The target is pyrroline-5-carboxylate reductase from Bacillota, possibly a single domain of it: MAGRILFIGAGAMGGAILRGAVANRLVEPQAVYVLVKTEASAAAWREELNVNAGTELPDIKEISTVVWAVKPQVLPEVLPKLKNLSAGTICLSVAAGITLARLEKAIPQAIWYRAMPNTPVAVGAGLTALTAGTKGNETVTAKLSALFNAIGEAVVCSEVDLERLTAISGSGPGYAFVIMDTLADAGVRLGLTRKVAIKAAAYTLFGAGKMALDTETHPAVLRDQVTSPGGTTIAGIAKMEKEGLRSALQEGVIACYERSLELGKH

The starting binder is a nanobody of 118 residues: QVQLQESGGGLVQAGGSLRLSCTTSGFTEIIAYLSWFRQAPGEEREFVGRIWKKDGFARYADSVKGRFTISRDNAKNTFYLQMNSLKTEDTAVYYCAAIGPFFRPSYWGQGTQVTVSS

Structure prediction before any mutation:
Amino acid sequence: MAGRILFIGAGAMGGAILRGAVANRLVEPQAVYVLVKTEASAAAWREELNVNAGTELPDIKEISTVVWAVKPQVLPEVLPKLKNLSAGTICLSVAAGITLARLEKAIPQAIWYRAMPNTPVAVGAGLTALTAGTKGNETVTAKLSALFNAIGEAVVCSEVDLERLTAISGSGPGYAFVIMDTLADAGVRLGLTRKVAIKAAAYTLFGAGKMALDTETHPAVLRDQVTSPGGTTIAGIAKMEKEGLRSALQEGVIACYERSLELGKH
Amino acid sequence: QVQLQESGGGLVQAGGSLRLSCTTSGFTEIIAYLSWFRQAPGEEREFVGRIWKKDGFARYADSVKGRFTISRDNAKNTFYLQMNSLKTEDTAVYYCAAIGPFFRPSYWGQGTQVTVSS
């Protein structure tokens, strides 16, 4: 990223993006500005990354890109403070539920994008949905995609699909950790140690994901390929389906999506 | 002392092939994956691909998919970038980077020049 970049907020998600950008040398530490609420947090960021962290806005005239990484509830309070950004400043919001229309109304001269990364970006394995506002263009989309491709996979999509993807990839790590813990508990009931059961559960989910991504094969085909006639796998799958696994997952994702729409209406 | 050293760069004709090496040494910390980046004169640094050290899972930028392959030899602490069907737009300095869990630590080589002539 050329020019100076300002991070507004550096919590769990903002911090992961910031660390990933610096570690992959997509930005130079001296060109990075971080706005946080406390001096303790600012000092920690300066020490860790050698970035310009503080509790007061820097000179925004020199800022070419702003990453808005505060909670959605905080974003309306902070947007007016930067209403005088230079025309053509790139603004990227990671706030859930705050629409491009609202962002563009607040700072219409900016080139707005929304991104919905997920927590595995912190380990370089995230999926980030990225959507352009009305002033978006191929050059800016490529720059922002390069940022998220360095810490996972970027998917450029419509704003409607960004909201839908959030219910899968945004909250999906939470669902995956519940599934992982559930598999581990089952292993312990069968007599495994907790440590072995957790490792087995984690590698099972990782390996299945890797197979799906590497082969680009429909999951139903992959599922069929690991079953034998009358075998243990089909018996387990049949019992899980009888207990409502498919409905539980679908309805959970739909509930997450509906909740995200409710949060976006205030 | 942590060291990454790229080698294997040089001049190659379009359509040709080249293999870059990245030798790693001196690590006391856990390294999660290795990434390849490239930077042409006057351009921003571009992600090329990454490979996870432990299981060999690899991902590539769209601009190089199907032409470039990353591999590893854990016994030699060496990673490779096999570049096939080279184009003039692949001309750049190529860097390897070793990245720890949660982006800590991050180590970079000095780069190796690849020049693809028409």

The site is mostly helices and loops. In the binder's CDR3, F103 lies among target residues R19, G20, A23, V121, A122, G124 and I151. CDR2 reaches the target's N149 to E153 stretch and the helix bearing F206 and K210, while framework residues meet the target's N24 and R25. Numbering is sequential along each chain and follows no antibody scheme. All structures and outcomes here are computed, and none has been measured.

The starting design serves as the reference for A58T, written here as A58->T, at a CDR2 position with no steady target contact. Next to the reference, the variant is predicted to bind worse. It yields no reliable bound structure, so contacts cannot explain the loss.

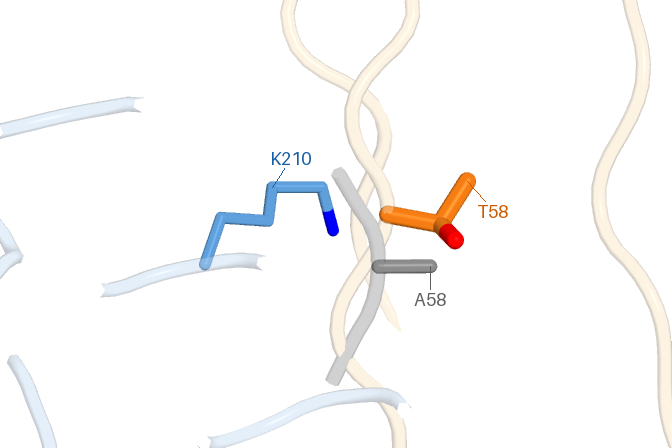
A58->T beside target K210, with the old side chain gray, the new one orange and the target's residues blue. Dashes in these pictures mark polar contacts in a single prediction; a bond that most other predictions lack is treated as absent in the text.

S106->D alters a CDR3 serine that rests against target A23 and hydrogen-bonds to its backbone. The binder is now expected to bind far less readily, and its placement is uncertain. A carboxylate probably fits poorly so close to the target's main chain.

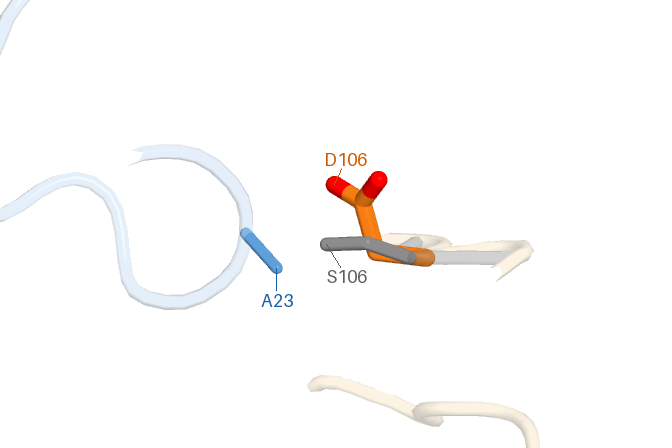
S106->D beside target A23.

F102->Y adds a hydroxyl to a CDR3 ring lying on target A122 and V123. Predicted affinity stays about where it was, and the reference stands. Tyrosine covers the same two residues, suggesting that the ring does the work.

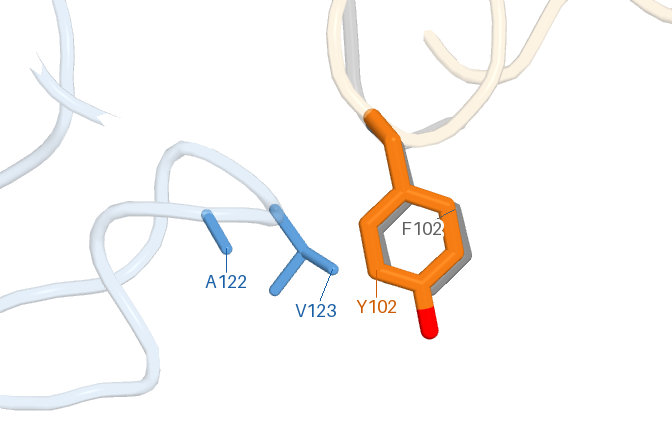
F102->Y with target A122 and V123.

The next candidate pairs F102->Y with P105->N, at a CDR3 proline that makes no lasting contact. It is predicted to bind better and becomes the reference, carrying both mutations forward. Y102 keeps its partners, N105 has no steady ones, and binder K65 gains a salt bridge to target E216. Since F102->Y alone changes little, P105->N appears responsible, at least alongside tyrosine, perhaps by relaxing the loop.

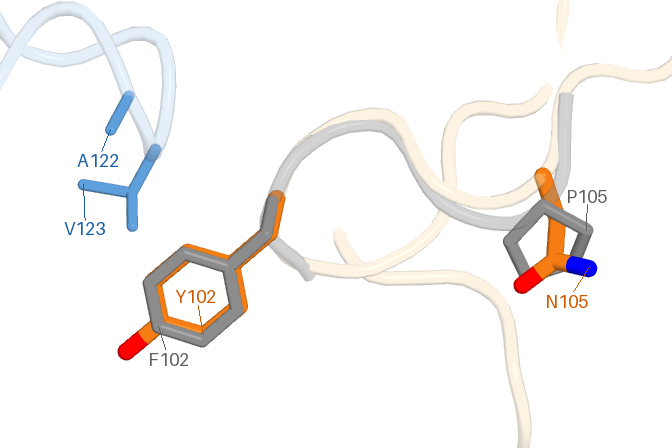
F102->Y and P105->N with target A122 and V123.

R50->Q and S106->F replace two backbone-binding residues: the CDR2 arginine hydrogen-bonds to target N149, A150 and G152, and the serine to target A23. So mutated, the binder is expected to bind much less readily. No dependable complex emerges, and this pair alone cannot apportion the loss.

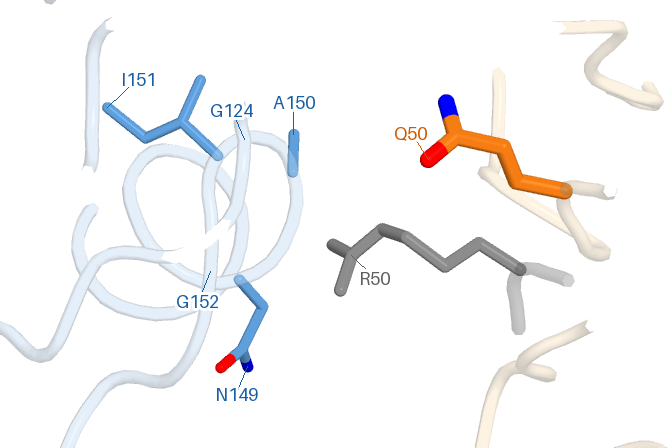
R50->Q with target G124 and N149 to G152.

R50->T changes the same arginine, while R59->Q removes CDR2's salt-bridge partner for target E153. Modelled affinity falls sharply, leaving no clear binding mode. Two shorter, neutral side chains plausibly serve this patch of carbonyls and a carboxylate less well.

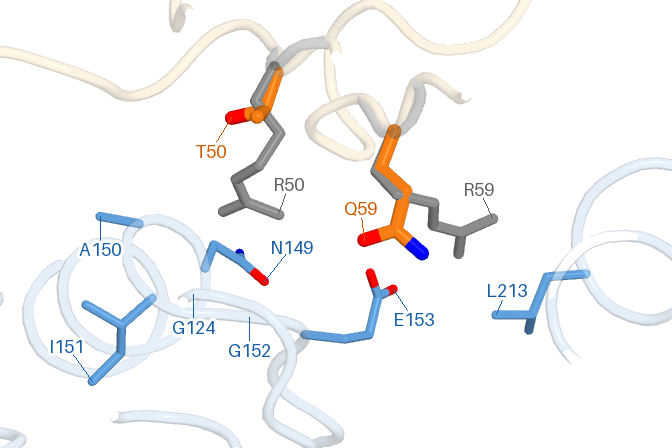
R50->T and R59->Q, laid onto the earlier design's pose, with target G124, N149 to E153 and L213.

S106->F now comes alone, at the contact with target A23. Next to the reference, it is predicted to bind worse, with no trustworthy placement. The ring lacks serine's hydroxyl and may crowd the helix. The larger loss with R50->Q included suggests that the arginine matters too.

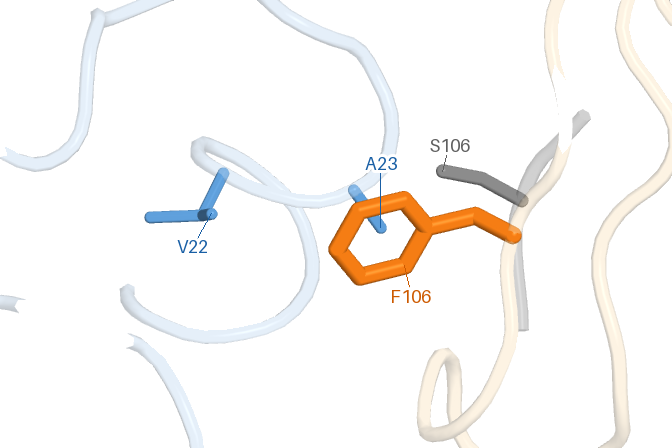
S106->F with target V22 and A23.

F103->S removes the ring nestled among target R19, G20, A23, V121, A122 and I151. The binder is expected to engage the target far less readily, and no convincing complex forms. Serine is probably too small and polar to fill this largely nonpolar hollow.

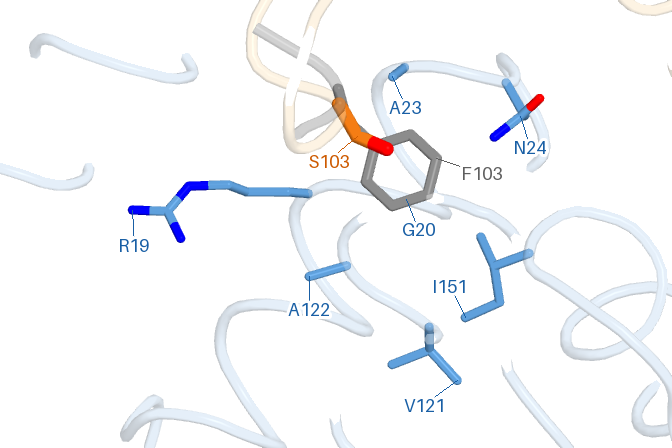
F103->S with target R19, G20, A23, N24, V121, A122 and I151.

S106->I puts a branched hydrocarbon where serine bonds to target A23. Computed affinity drops steeply, and the bound geometry is unresolved. Isoleucine is uncharged, so added bulk or the missing hydroxyl is the likelier problem shared with aspartate.

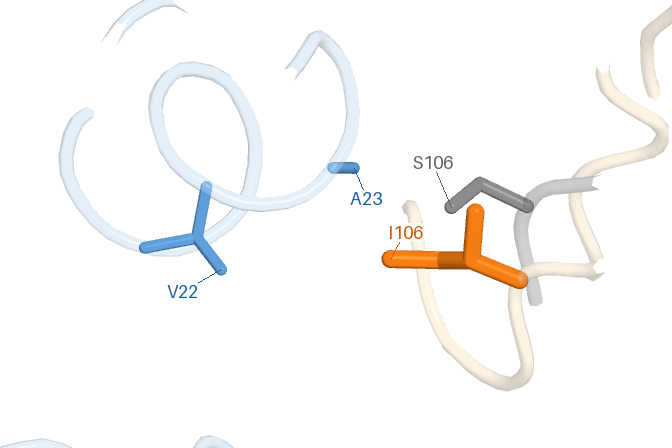
S106->I with target V22 and A23.

Y33->G strips a CDR1 ring that grazes target N24, V123, G124 and A150, while D55->E lengthens a CDR2 side chain resting on target F206. This candidate is predicted to bind far worse than the reference and has no reliable pose. Glycine may loosen its loop, or glutamate may fit badly, but the effects are not separated.

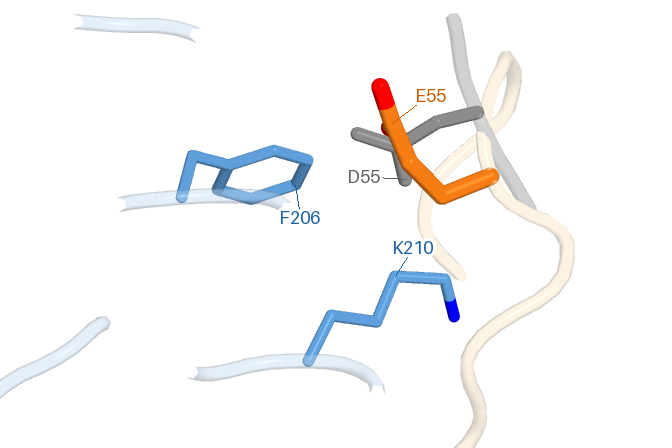
D55->E with target F206 and K210.

P101->E changes a CDR3 proline without steady contacts, and F103->N replaces the ring between target A23, A122 and I151. Carrying both, the binder is expected to bind much less readily, with no well-defined complex. This agrees with a need for nonpolar bulk at position 103, though the glutamate may contribute.

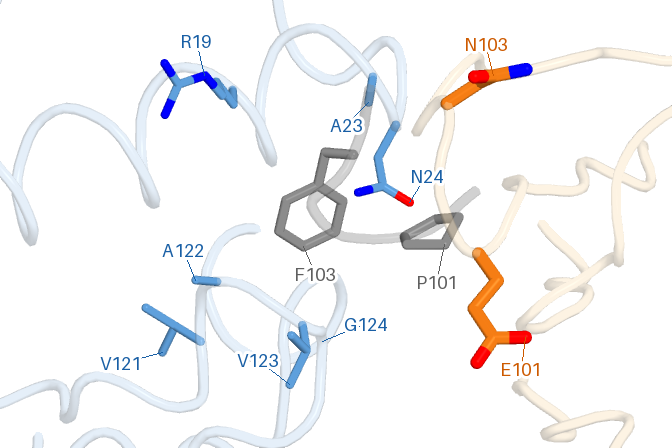
P101->E and F103->N, laid onto the earlier design's pose, with target R19, A23, N24 and V121 to G124.

S106->W brings the largest side chain to the serine's contact with target A23. Predicted affinity falls a long way, and the binder cannot be placed with confidence. Acidic, branched and aromatic replacements all lose ground, pointing to a tight space suited to a small hydrogen-bonding residue.

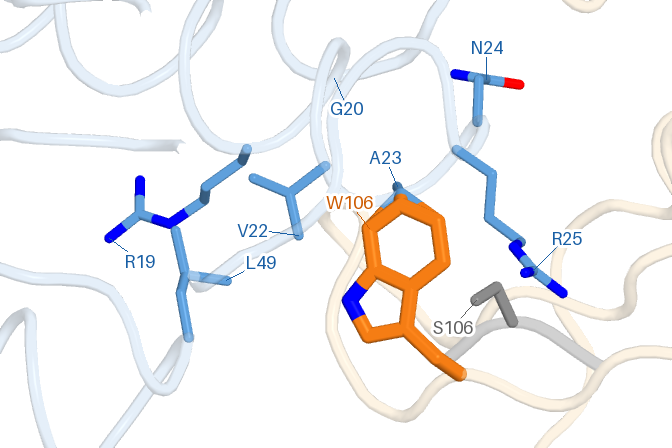
S106->W with target R19, G20, V22 to R25 and L49.

R50->N shortens the arginine that holds the backbone of target N149, A150 and G152, and F57->V trims a CDR2 ring lying against target K210. Next to the reference, the variant is modelled as binding worse. N50 has no steady contact, V57 still meets K210, and binder R59 gains a hydrogen bond to the G152 backbone. The lost arginine bonds are a likely cause, although valine's smaller surface may also count.

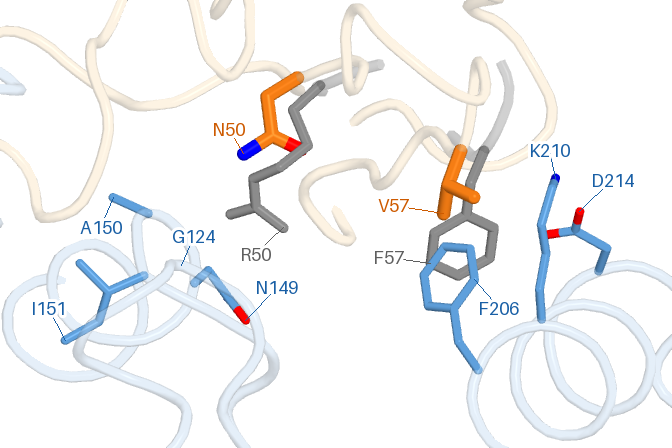
R50->N and F57->V with target N149 to I151, F206, K210 and D214.

D55->T replaces the aspartate on target F206, and A58->T an alanine that only brushes target D214. The binder is now expected to bind more readily, and both mutations enter the reference. T55 touches target Y203 as well as F206, and T58 skims target K210. Binder R59 gains a hydrogen bond to the target backbone at G152, while binder E44 and R50 lose theirs to A2 and N149, respectively. A neutral, methyl-bearing residue may suit the aromatic patch better than a charge. Still, D55->T is untested alone, and the earlier loss with A58->T comes from a different background.

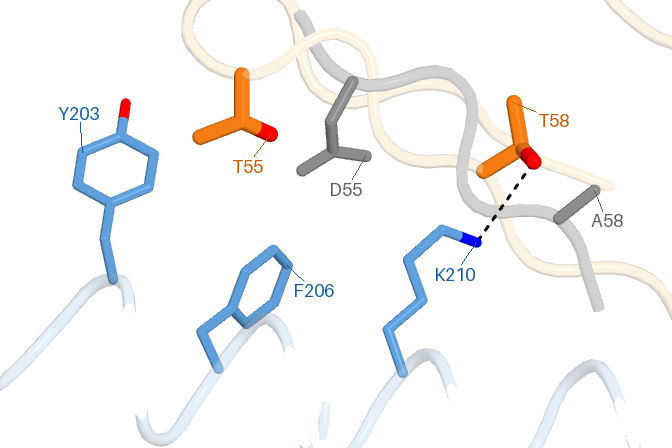
D55->T and A58->T with target Y203, F206 and K210.

F103->D and R104->E make two CDR3 neighbours acidic. The ring contacts target R19, G20, A23, A122, G124 and I151, and the arginine lies near the like charge of R19. Computed affinity falls heavily, with no credible bound arrangement. Any relief of repulsion is probably outweighed by putting a carboxylate in the nonpolar hollow.

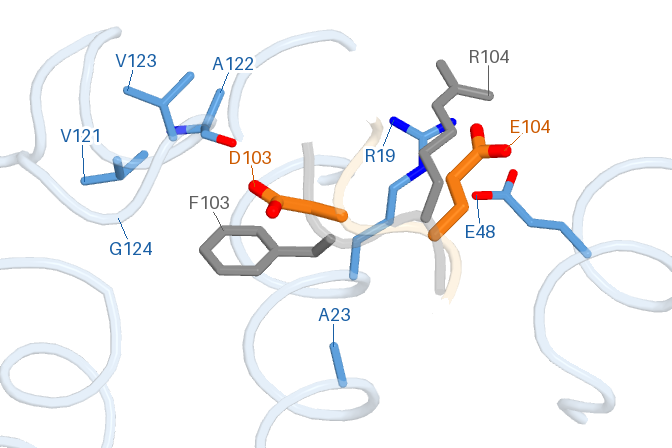
F103->D and R104->E, laid onto the earlier design's pose, with target R19, A23, E48 and V121 to G124.

F57->Y adds a hydroxyl to the ring now lying on target F206 and K210. This candidate is predicted to bind better than the reference and replaces it. Tyrosine keeps the same partners, so contacts do not explain the gain, though a polar tip may suit the lysine's surroundings.

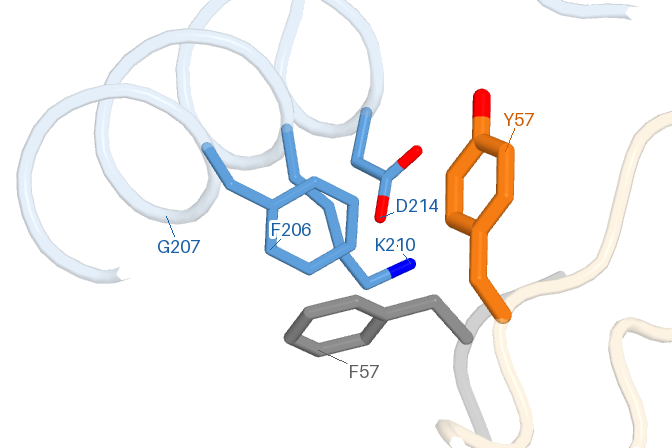
F57->Y with target F206, G207, K210 and D214.

Y33->F takes the hydroxyl from a tyrosine that, in this reference, leans on target V123 and hydrogen-bonds to its backbone. The binder is expected to bind more readily, and the mutation is kept. F33 only grazes V123, so its contacts do not account for the improvement. Burying the hydroxyl may cost more than its bond repays.

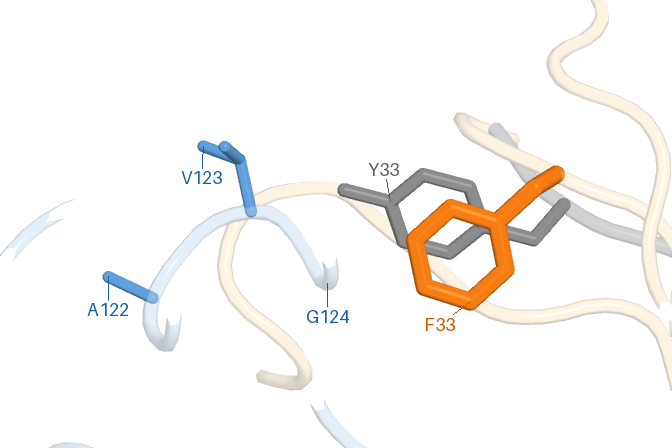
Y33->F with target A122, V123 and G124.

The best design overall combines Y33->F, D55->T, F57->Y, A58->T, F102->Y and P105->N. It is predicted to bind far better than the start, through a confidently modelled interface.

Its sequence is: QVQLQESGGGLVQAGGSLRLSCTTSGFTEIIAFLSWFRQAPGEEREFVGRIWKKTGYTRYADSVKGRFTISRDNAKNTFYLQMNSLKTEDTAVYYCAAIGPYFRNSYWGQGTQVTVSS

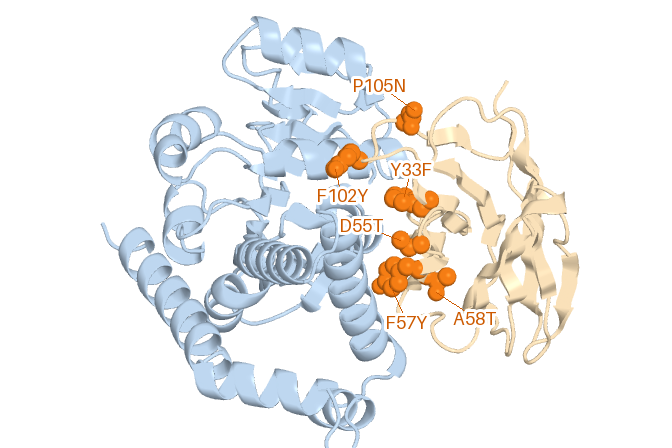
The final complex, with the target pale blue, the binder pale orange and side chains that differ from the start as orange spheres.

Against this target, the predictions favor a large nonpolar ring at binder position 103, set among target G20, A23, A122 and I151, and a small serine at 106 against the A23 backbone. They also favor keeping binder R50 and R59 along target N149 to E153, although that evidence comes from paired mutations. Around this core, the preferred binder has tyrosine at 57 on target F206 and K210, phenylalanine at 33, and either ring at 102 over target A122 and V123. Asparagine at 105 is favored alongside Y102, and threonines at 55 and 58 as a pair. The changes to avoid, by these predictions, are small polar or acidic residues at 103, bulk or negative charge at 106, and short neutral replacements for R50.